# Substitutions in a minibinder against an SRPBCC family protein

The target is an SRPBCC family protein from Pseudomonadota, and the sequence used may represent a single domain of it. The site is a largely nonpolar surface formed by a helical stretch and several neighbouring loops. The binder is an 84-residue miniprotein. All complex structures here are predicted, and each effect on binding is inferred from their scoring rather than measured.

Target sequence: MSQQRIDVVQEFRKPVEEVFAYLADHNNLTKVFGIPVKRVRDGQGDVNGVGSVRSMGFAPLAVEETVVGVVQNQSIDYEITRGGGPLKNHHGRLTFTKTASGSRVQWSITFESPLPVVGTVVRQVLKQGLSMGLRKIA

Starting binder sequence: MFSIEFSKEVVEKIKKRLEKLLEQAKSKSPAYEKVMKLVKNPDAVSHMFSPLTVAEIIELLMEGKDEEAEKLLKALLKVMKKMQ

Predicted starting complex, target first:
Amino acid sequence: MSQQRIDVVQEFRKPVEEVFAYLADHNNLTKVFGIPVKRVRDGQGDVNGVGSVRSMGFAPLAVEETVVGVVQNQSIDYEITRGGGPLKNHHGRLTFTKTASGSRVQWSITFESPLPVVGTVVRQVLKQGLSMGLRKIA
Amino acid sequence: MFSIEFSKEVVEKIKKRLEKLLEQAKSKSPAYEKVMKLVKNPDAVSHMFSPLTVAEIIELLMEGKDEEAEKLLKALLKVMKKMQ
Repeated sequence: MSQQRIDVVQEFRKPVEEVFAYLADHNNLTKVFGIPVKRVRDGQGDVNGVGSVRSMGFAPLAVEETVVGVVQNQSIDYEITRGGGPLKNHHGRLTFTKTASGSRVQWSITFESPLPVVGTVVRQVLKQGLSMGLRKIA
Repeated sequence: MFSIEFSKEVVEKIKKRLEKLLEQAKSKSPAYEKVMKLVKNPDAVSHMFSPLTVAEIIELLMEGKDEEAEKLLKALLKVMKKMQ
């Protein structure tokens, strides 16, 4: 298994609370990735919080991701819990930081790939998709 | 159709990398030519999730899992029709 890591950083001229609220809402992620994304299970207490699940893409290729950690206005952790194809042992993390002119988001993904040459291509595709998606909404 | 597409430069880079991966798997399955034709189609690599599925198909071909690769290819082609 080959370990892969992606880190994408995007600056925003918006308060950290606003950017966090936007990206924490599963249904807004369709505007980030340009594919169908919707919440299919509510979290405990907060519909987008820990235990919530989003479906991304079209059946039968849709991927489900579950929120596994939230620190309000600071971080969101999630994992693929259905599908995911070439991404084994996936973990995603968004980190939110207040800056002098607004806020900064770091979107980090780790995963494993049984074939390193495939894993490198998957990493490139994810990096480009996240970069473009965050830039579009900044 | 999605409102977000990769740039032409990104599409070409992803396409070249997928083609190179396919060259490493090319003699394993009757589906090989269909996957090669798919990778050359810009629509297959223009959006984030289509290239990920193509990479998974190539991985299955490299592992000799030809029946699984064919099933996934059919699913991808069906989804791509919906995206048009």

In the starting model, the binder's N-terminal loop lies near target F33 and M132, while helix 1 runs along target V117 to Q128. Binder helix 4 extends from target F33 to P86 and L115, and helix 5 meets the target loop spanning F58 to L61. Each candidate is compared with the parent sequence, meaning the best design at that point. All substitutions are in the binder.

## E59Q

With E59Q, the modelled interaction gets stronger. In helix 4, E59 lies against target P114, L115 and V118; Q59 keeps the latter two and exchanges P114 for P86. Binder I4 also gains target V32, and binder F49 gains target F58 and L61. A neutral amide is probably easier to place among these nonpolar groups than a charged carboxylate. This candidate becomes the parent sequence.

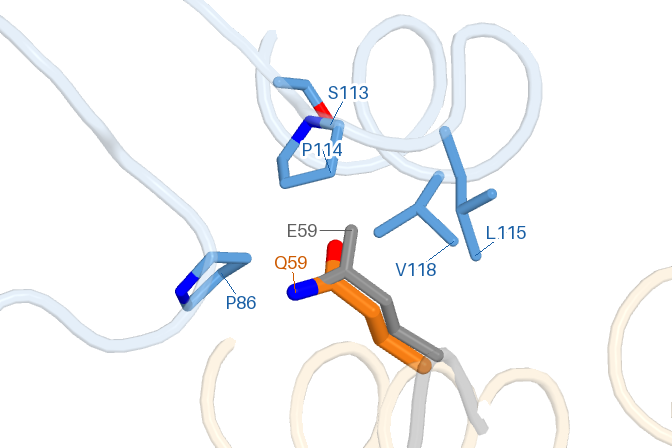
E59Q beside target P86, S113, P114, L115 and V118, with the old side chain in gray, the new one in orange and target residues in blue. Each close-up shows one of several predicted models, with close polar atoms joined by dashes; some don't hold up in repeat predictions, and the text doesn't count them.

## L18H/Q24L/M48R

The L18H/Q24L/M48R candidate is expected to be a much weaker binder. In the parent sequence, L18 in helix 1 contacts target V121, Q24 only grazes target V117, and M48 in helix 4 rests against target F33, L126 and G129. The candidate cannot be placed reliably on the target, so its contacts are unknown. Polar or charged groups at two hydrophobic contacts are a plausible cause, but no substitution is isolated. None is kept.

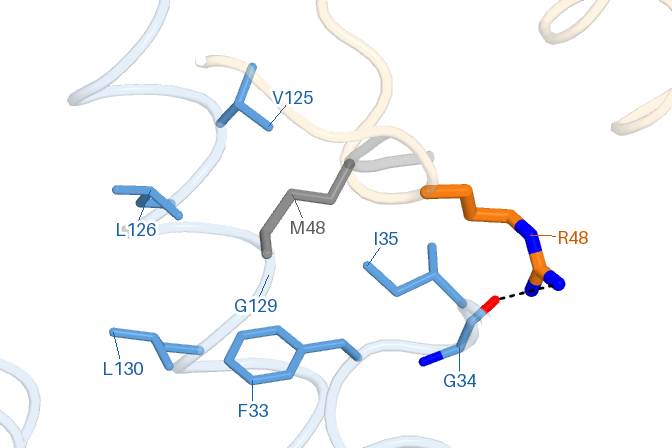
M48R with target F33, G34, I35, V125, L126, G129 and L130.

## F49Y

F49Y is inferior by the score. F49, in helix 4, touches target I35, G57, F58 and L61. Tyrosine keeps most of these but trades nonpolar contact with F58 for a hydrogen bond to its backbone, and binder R17 loses target V121. The new bond may not repay the cost of removing water from the hydroxyl. F49 stays.

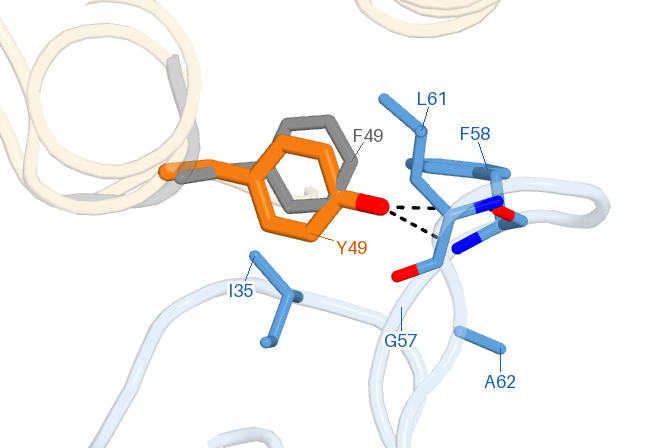
F49Y with target I35, G57, F58, L61 and A62.

## E63L

E63L strengthens the modelled interaction. E63, in helix 4, only skims target P114 and L115, whereas leucine settles against L115. Nearby, binder Q59 gains hydrogen bonds to target S113 and the L115 backbone, although binder F6 loses target V125 and binder F49 loses target F58. As at position 59, removing an acid beside this nonpolar loop appears to help. The parent sequence now carries E59Q/E63L.

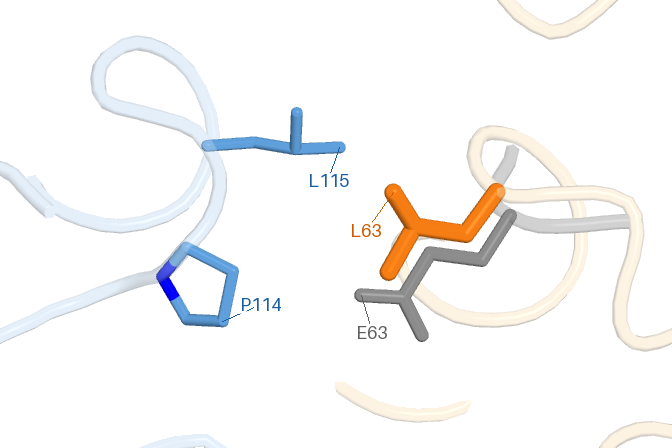
E63L with target P114 and L115.

## L52P

After L52P, the modelled interaction is far weaker. L52, in helix 4, contacts target V122, V125 and L126, and proline no longer reaches L126. Contacts shift elsewhere too: binder A55 gains target V121, for example, while binder I14 loses target V125. Proline is shorter and lacks a backbone NH, so it probably both underfills the site and disturbs the helix. Leucine is retained.

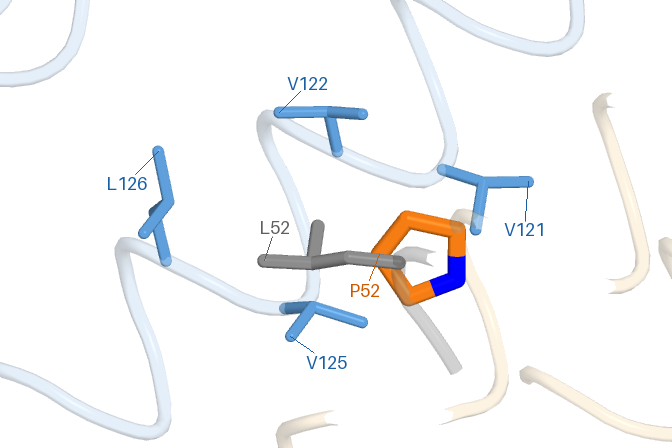
L52P with target V121, V122, V125 and L126.

## R17L

R17L is expected to give a weaker binder. From helix 1, R17 forms hydrogen bonds with target T120 and Q124 and lies against V121. Leucine touches V121 and Q124 but cannot form those bonds, and its shorter, branched side chain may fit this polar edge less well. The substitution is dropped.

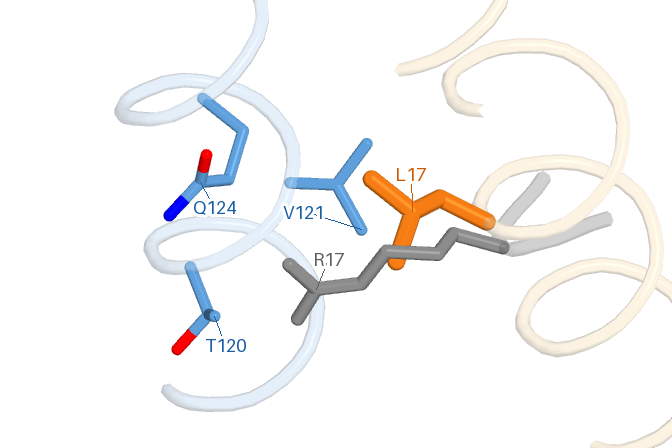
R17L with target T120, V121 and Q124.

## I4H

I4H leaves the modelled interaction about the same. In the N-terminal loop, I4 contacts target V32, G34, M132 and K136. Histidine exchanges V32 for F33 and adds a hydrogen bond to the target K31 backbone, while binder F2 gains target F58. The position seems to accept a polar ring without benefiting from it, and the parent sequence is unchanged.

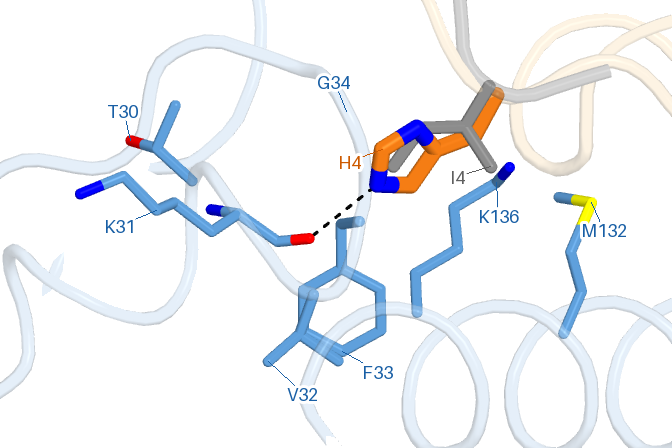
I4H with target T30, K31, V32, F33, G34, M132 and K136.

## F6L

By the score, F6L is greatly inferior. F6, in the same loop, covers target Q128, G129 and M132, but leucine reaches only Q128. Binder I4 also loses target G34 and K136, though binder S3 gains a backbone hydrogen bond with G34. Glycine leaves an open patch on the target helix, which a broad, flat ring probably covers better than leucine can. F6 remains.

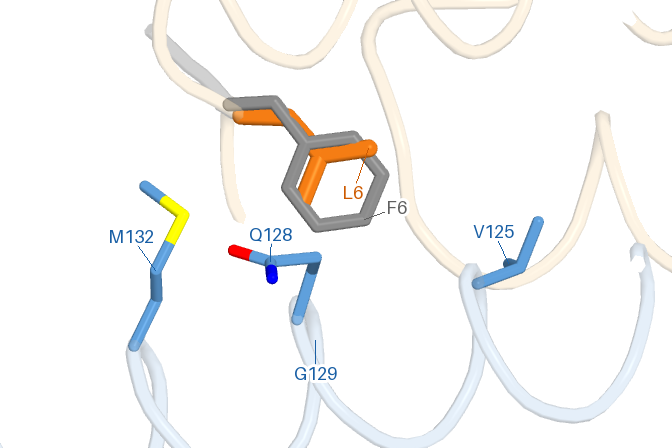
F6L with target V125, Q128, G129 and M132.

## E67K

The E67K candidate is expected to bind about as well as the parent sequence. Neither glutamate nor lysine at this helix 5 position makes a lasting contact with the target, which likely explains why reversing the charge matters so little. It is not carried forward.

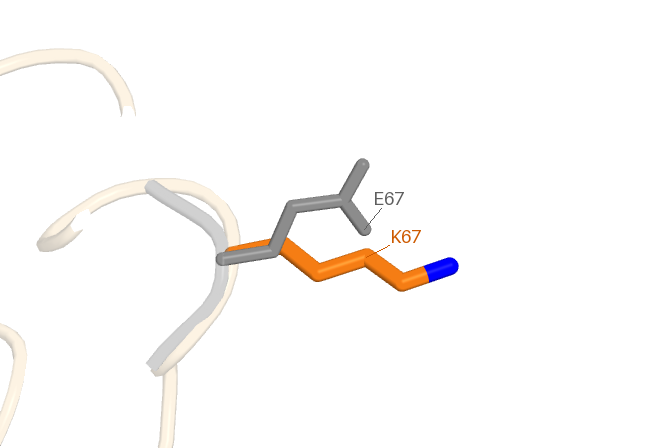
E67K, with no target residue near enough to be drawn.

## R17M

R17M is comparable to the parent sequence by the score. Like leucine, methionine gives up the hydrogen bonds to target T120 and Q124 while touching V121 and Q124. Losing those bonds therefore cannot alone explain the R17L result, and the contacts do not distinguish the two variants. A long, flexible side chain, common to arginine and methionine, may be what suits this position. R17 is kept.

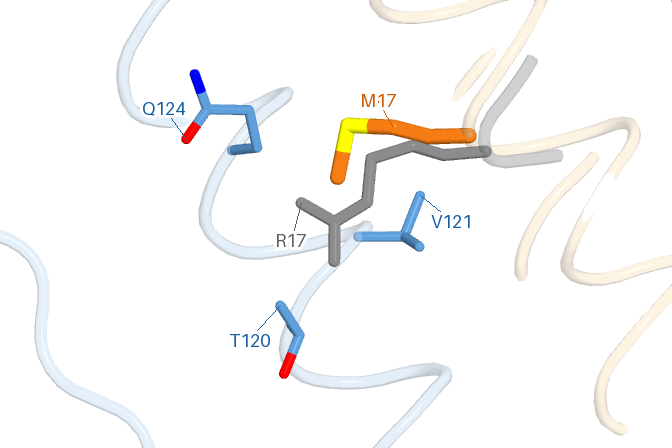
R17M with target T120, V121 and Q124.

## F2I

With F2I, the modelled interaction is essentially unchanged. Near the N-terminus, F2 only brushes target T30, G34 and I35 in the parent sequence, and isoleucine brushes just G34. The ring appears to contribute little, and the substitution is not adopted.

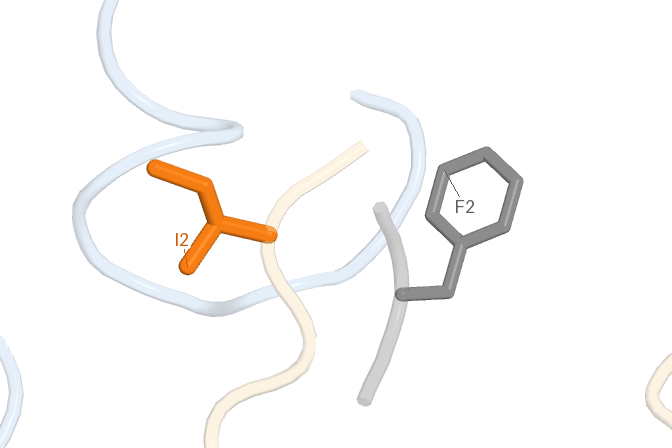
F2I, with the old binder laid onto the new pose and no target residue close enough to be drawn.

## I4H/L21Q/M62L

Combining I4H/L21Q/M62L makes the modelled interaction much weaker. H4 makes the same contacts as it does alone, and L62 in helix 4 touches target L115 as methionine does. In helix 1, L21 contacts target V117, V118 and V121, whereas glutamine keeps only V117, with a hydrogen bond to its backbone. The bonds from binder R17 to target T120 and from binder Q59 to the target L115 backbone also disappear. Since I4H alone is neutral, a polar group on the valine patch is a reasonable suspect, although L21Q is not tested separately. The set is discarded.

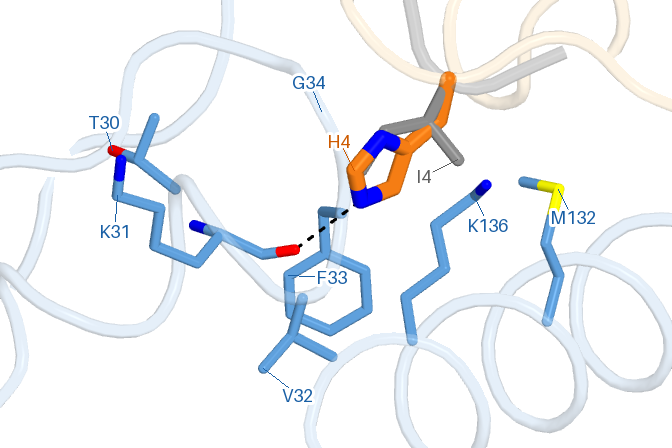
I4H in the combined candidate, with target T30, K31, V32, F33, G34, M132 and K136.

## P51M/E56D/M62L

P51M/E56D/M62L is superior by the score. All three positions lie in helix 4. M51 keeps proline's contact with target V125, D56 keeps target P86 but loses G85, and L62 keeps target L115. Elsewhere, binder I4 gains target G129 and a backbone hydrogen bond with F33 while losing G34 and K136. Binder F6 regains target V125, and binder L21 loses target V121.

Contacts at the substituted positions do not explain the gain. Replacing proline may regularize the helix, but no single substitution can be credited. All three join E59Q/E63L in the parent sequence.

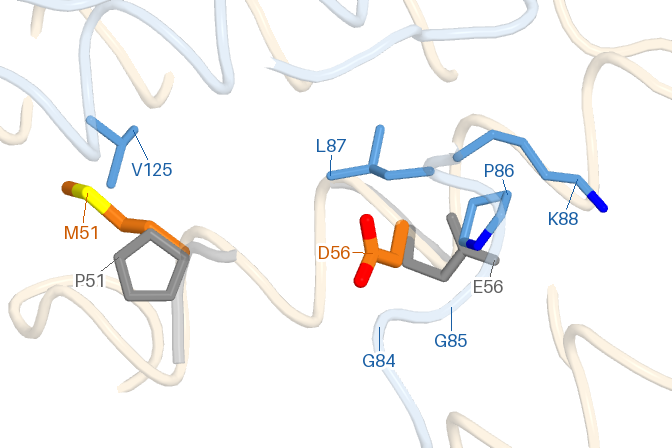
E56D and P51M with target G84, G85, P86, L87, K88 and V125.

## S3G/I4G/A55L

For S3G/I4G/A55L, the expected binding strength is about level with that of the parent sequence. Loop position 3 is marginal with either residue. G4 loses isoleucine's close contacts with target F33, G129 and M132, along with the backbone bond to F33. In helix 4, A55 scarcely reaches target V118 and V122, while leucine engages V121, V122 and V125, and binder H47 gains a hydrogen bond to the target F33 backbone. Gains in the helix may offset losses in the loop, but the effects are not separated. The parent sequence stands.

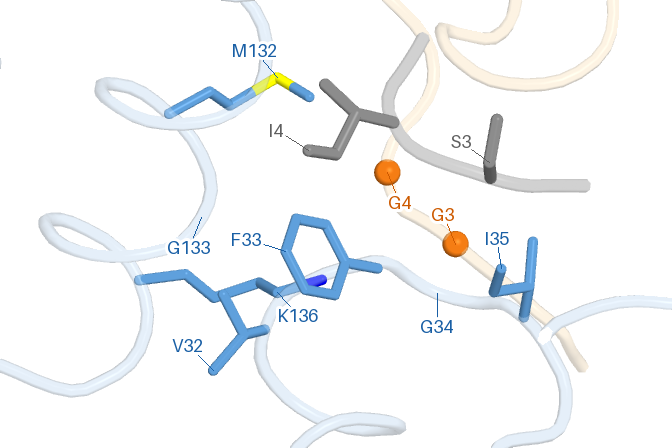
I4G and S3G with target V32, F33, G34, I35, M132, G133 and K136.

## L18A/F49L/L63F

A much weaker binder is expected from L18A/F49L/L63F. In helix 1, A18 loses leucine's contact with target V121. In helix 4, L49 loses phenylalanine's contact with target L61 and only grazes I35 and F58. F63 touches target P114 and L115 just as leucine does, but neighbouring binder Q59 loses target P86 and its bond to the L115 backbone. Either the reduced hydrophobic coverage or the displacement of Q59 could contribute. None of these substitutions is retained.

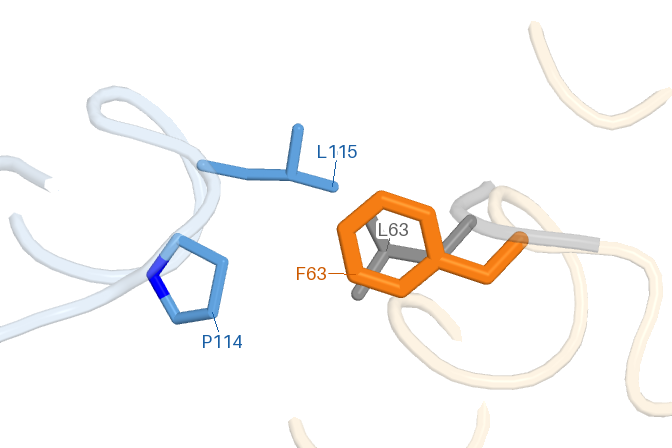
L63F with target P114 and L115.

## Q59W

Q59W sharply weakens the modelled interaction. Q59 contacts target P86, P114, L115 and V118 and forms hydrogen bonds with S113 and the L115 backbone. Tryptophan newly reaches target L87 and V122, but loses L115 and both bonds, and binder L60 loses target P86. With glutamate also inferior here, the position appears to suit a neutral polar group of moderate size. Q59 is kept.

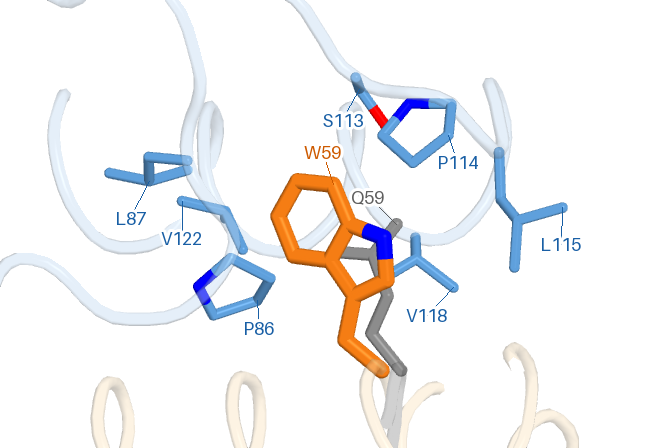
Q59W with target P86, L87, S113, P114, L115, V118 and V122.

## Final design and what the predictions favor

The best design carries P51M/E56D/E59Q/M62L/E63L, all in helix 4. It is far superior to the starting binder by the score, and its interface is predicted with confidence.

Final binder sequence: MFSIEFSKEVVEKIKKRLEKLLEQAKSKSPAYEKVMKLVKNPDAVSHMFSMLTVADIIQLLLLGKDEEAEKLLKALLKVMKKMQ

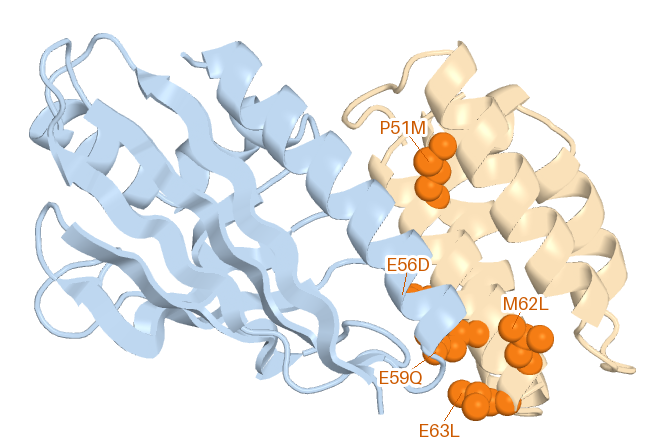
The final complex, with the target in pale blue, the binder in pale orange and side chains that differ from the start as orange spheres.

The predictions favor continuous hydrophobic coverage of the target helix. The clearest cases are an aromatic ring at binder position 6, over target G129 and M132, and leucine at 52, against target V122, V125 and L126. Binder L18, L21 and M48 also appear best kept large and nonpolar, although that evidence comes from combined substitutions. At binder position 17, long, flexible arginine or methionine is preferred to leucine.

Beside target S113 to L115, the models favor glutamine at binder position 59, where it can form hydrogen bonds, and leucine at 63, rather than glutamate at either. At target L61, phenylalanine at binder position 49 is preferred to tyrosine. Binder A75, L76, V79 and M83 also cover that loop but are untested, while binder positions 2, 4 and 67 tolerate the changes tried.

The predictions argue against proline at binder position 52, tryptophan at 59, and shrinking the main hydrophobic side chains or making them polar. An added hydrogen bond does not reliably compensate for lost nonpolar contact on this surface.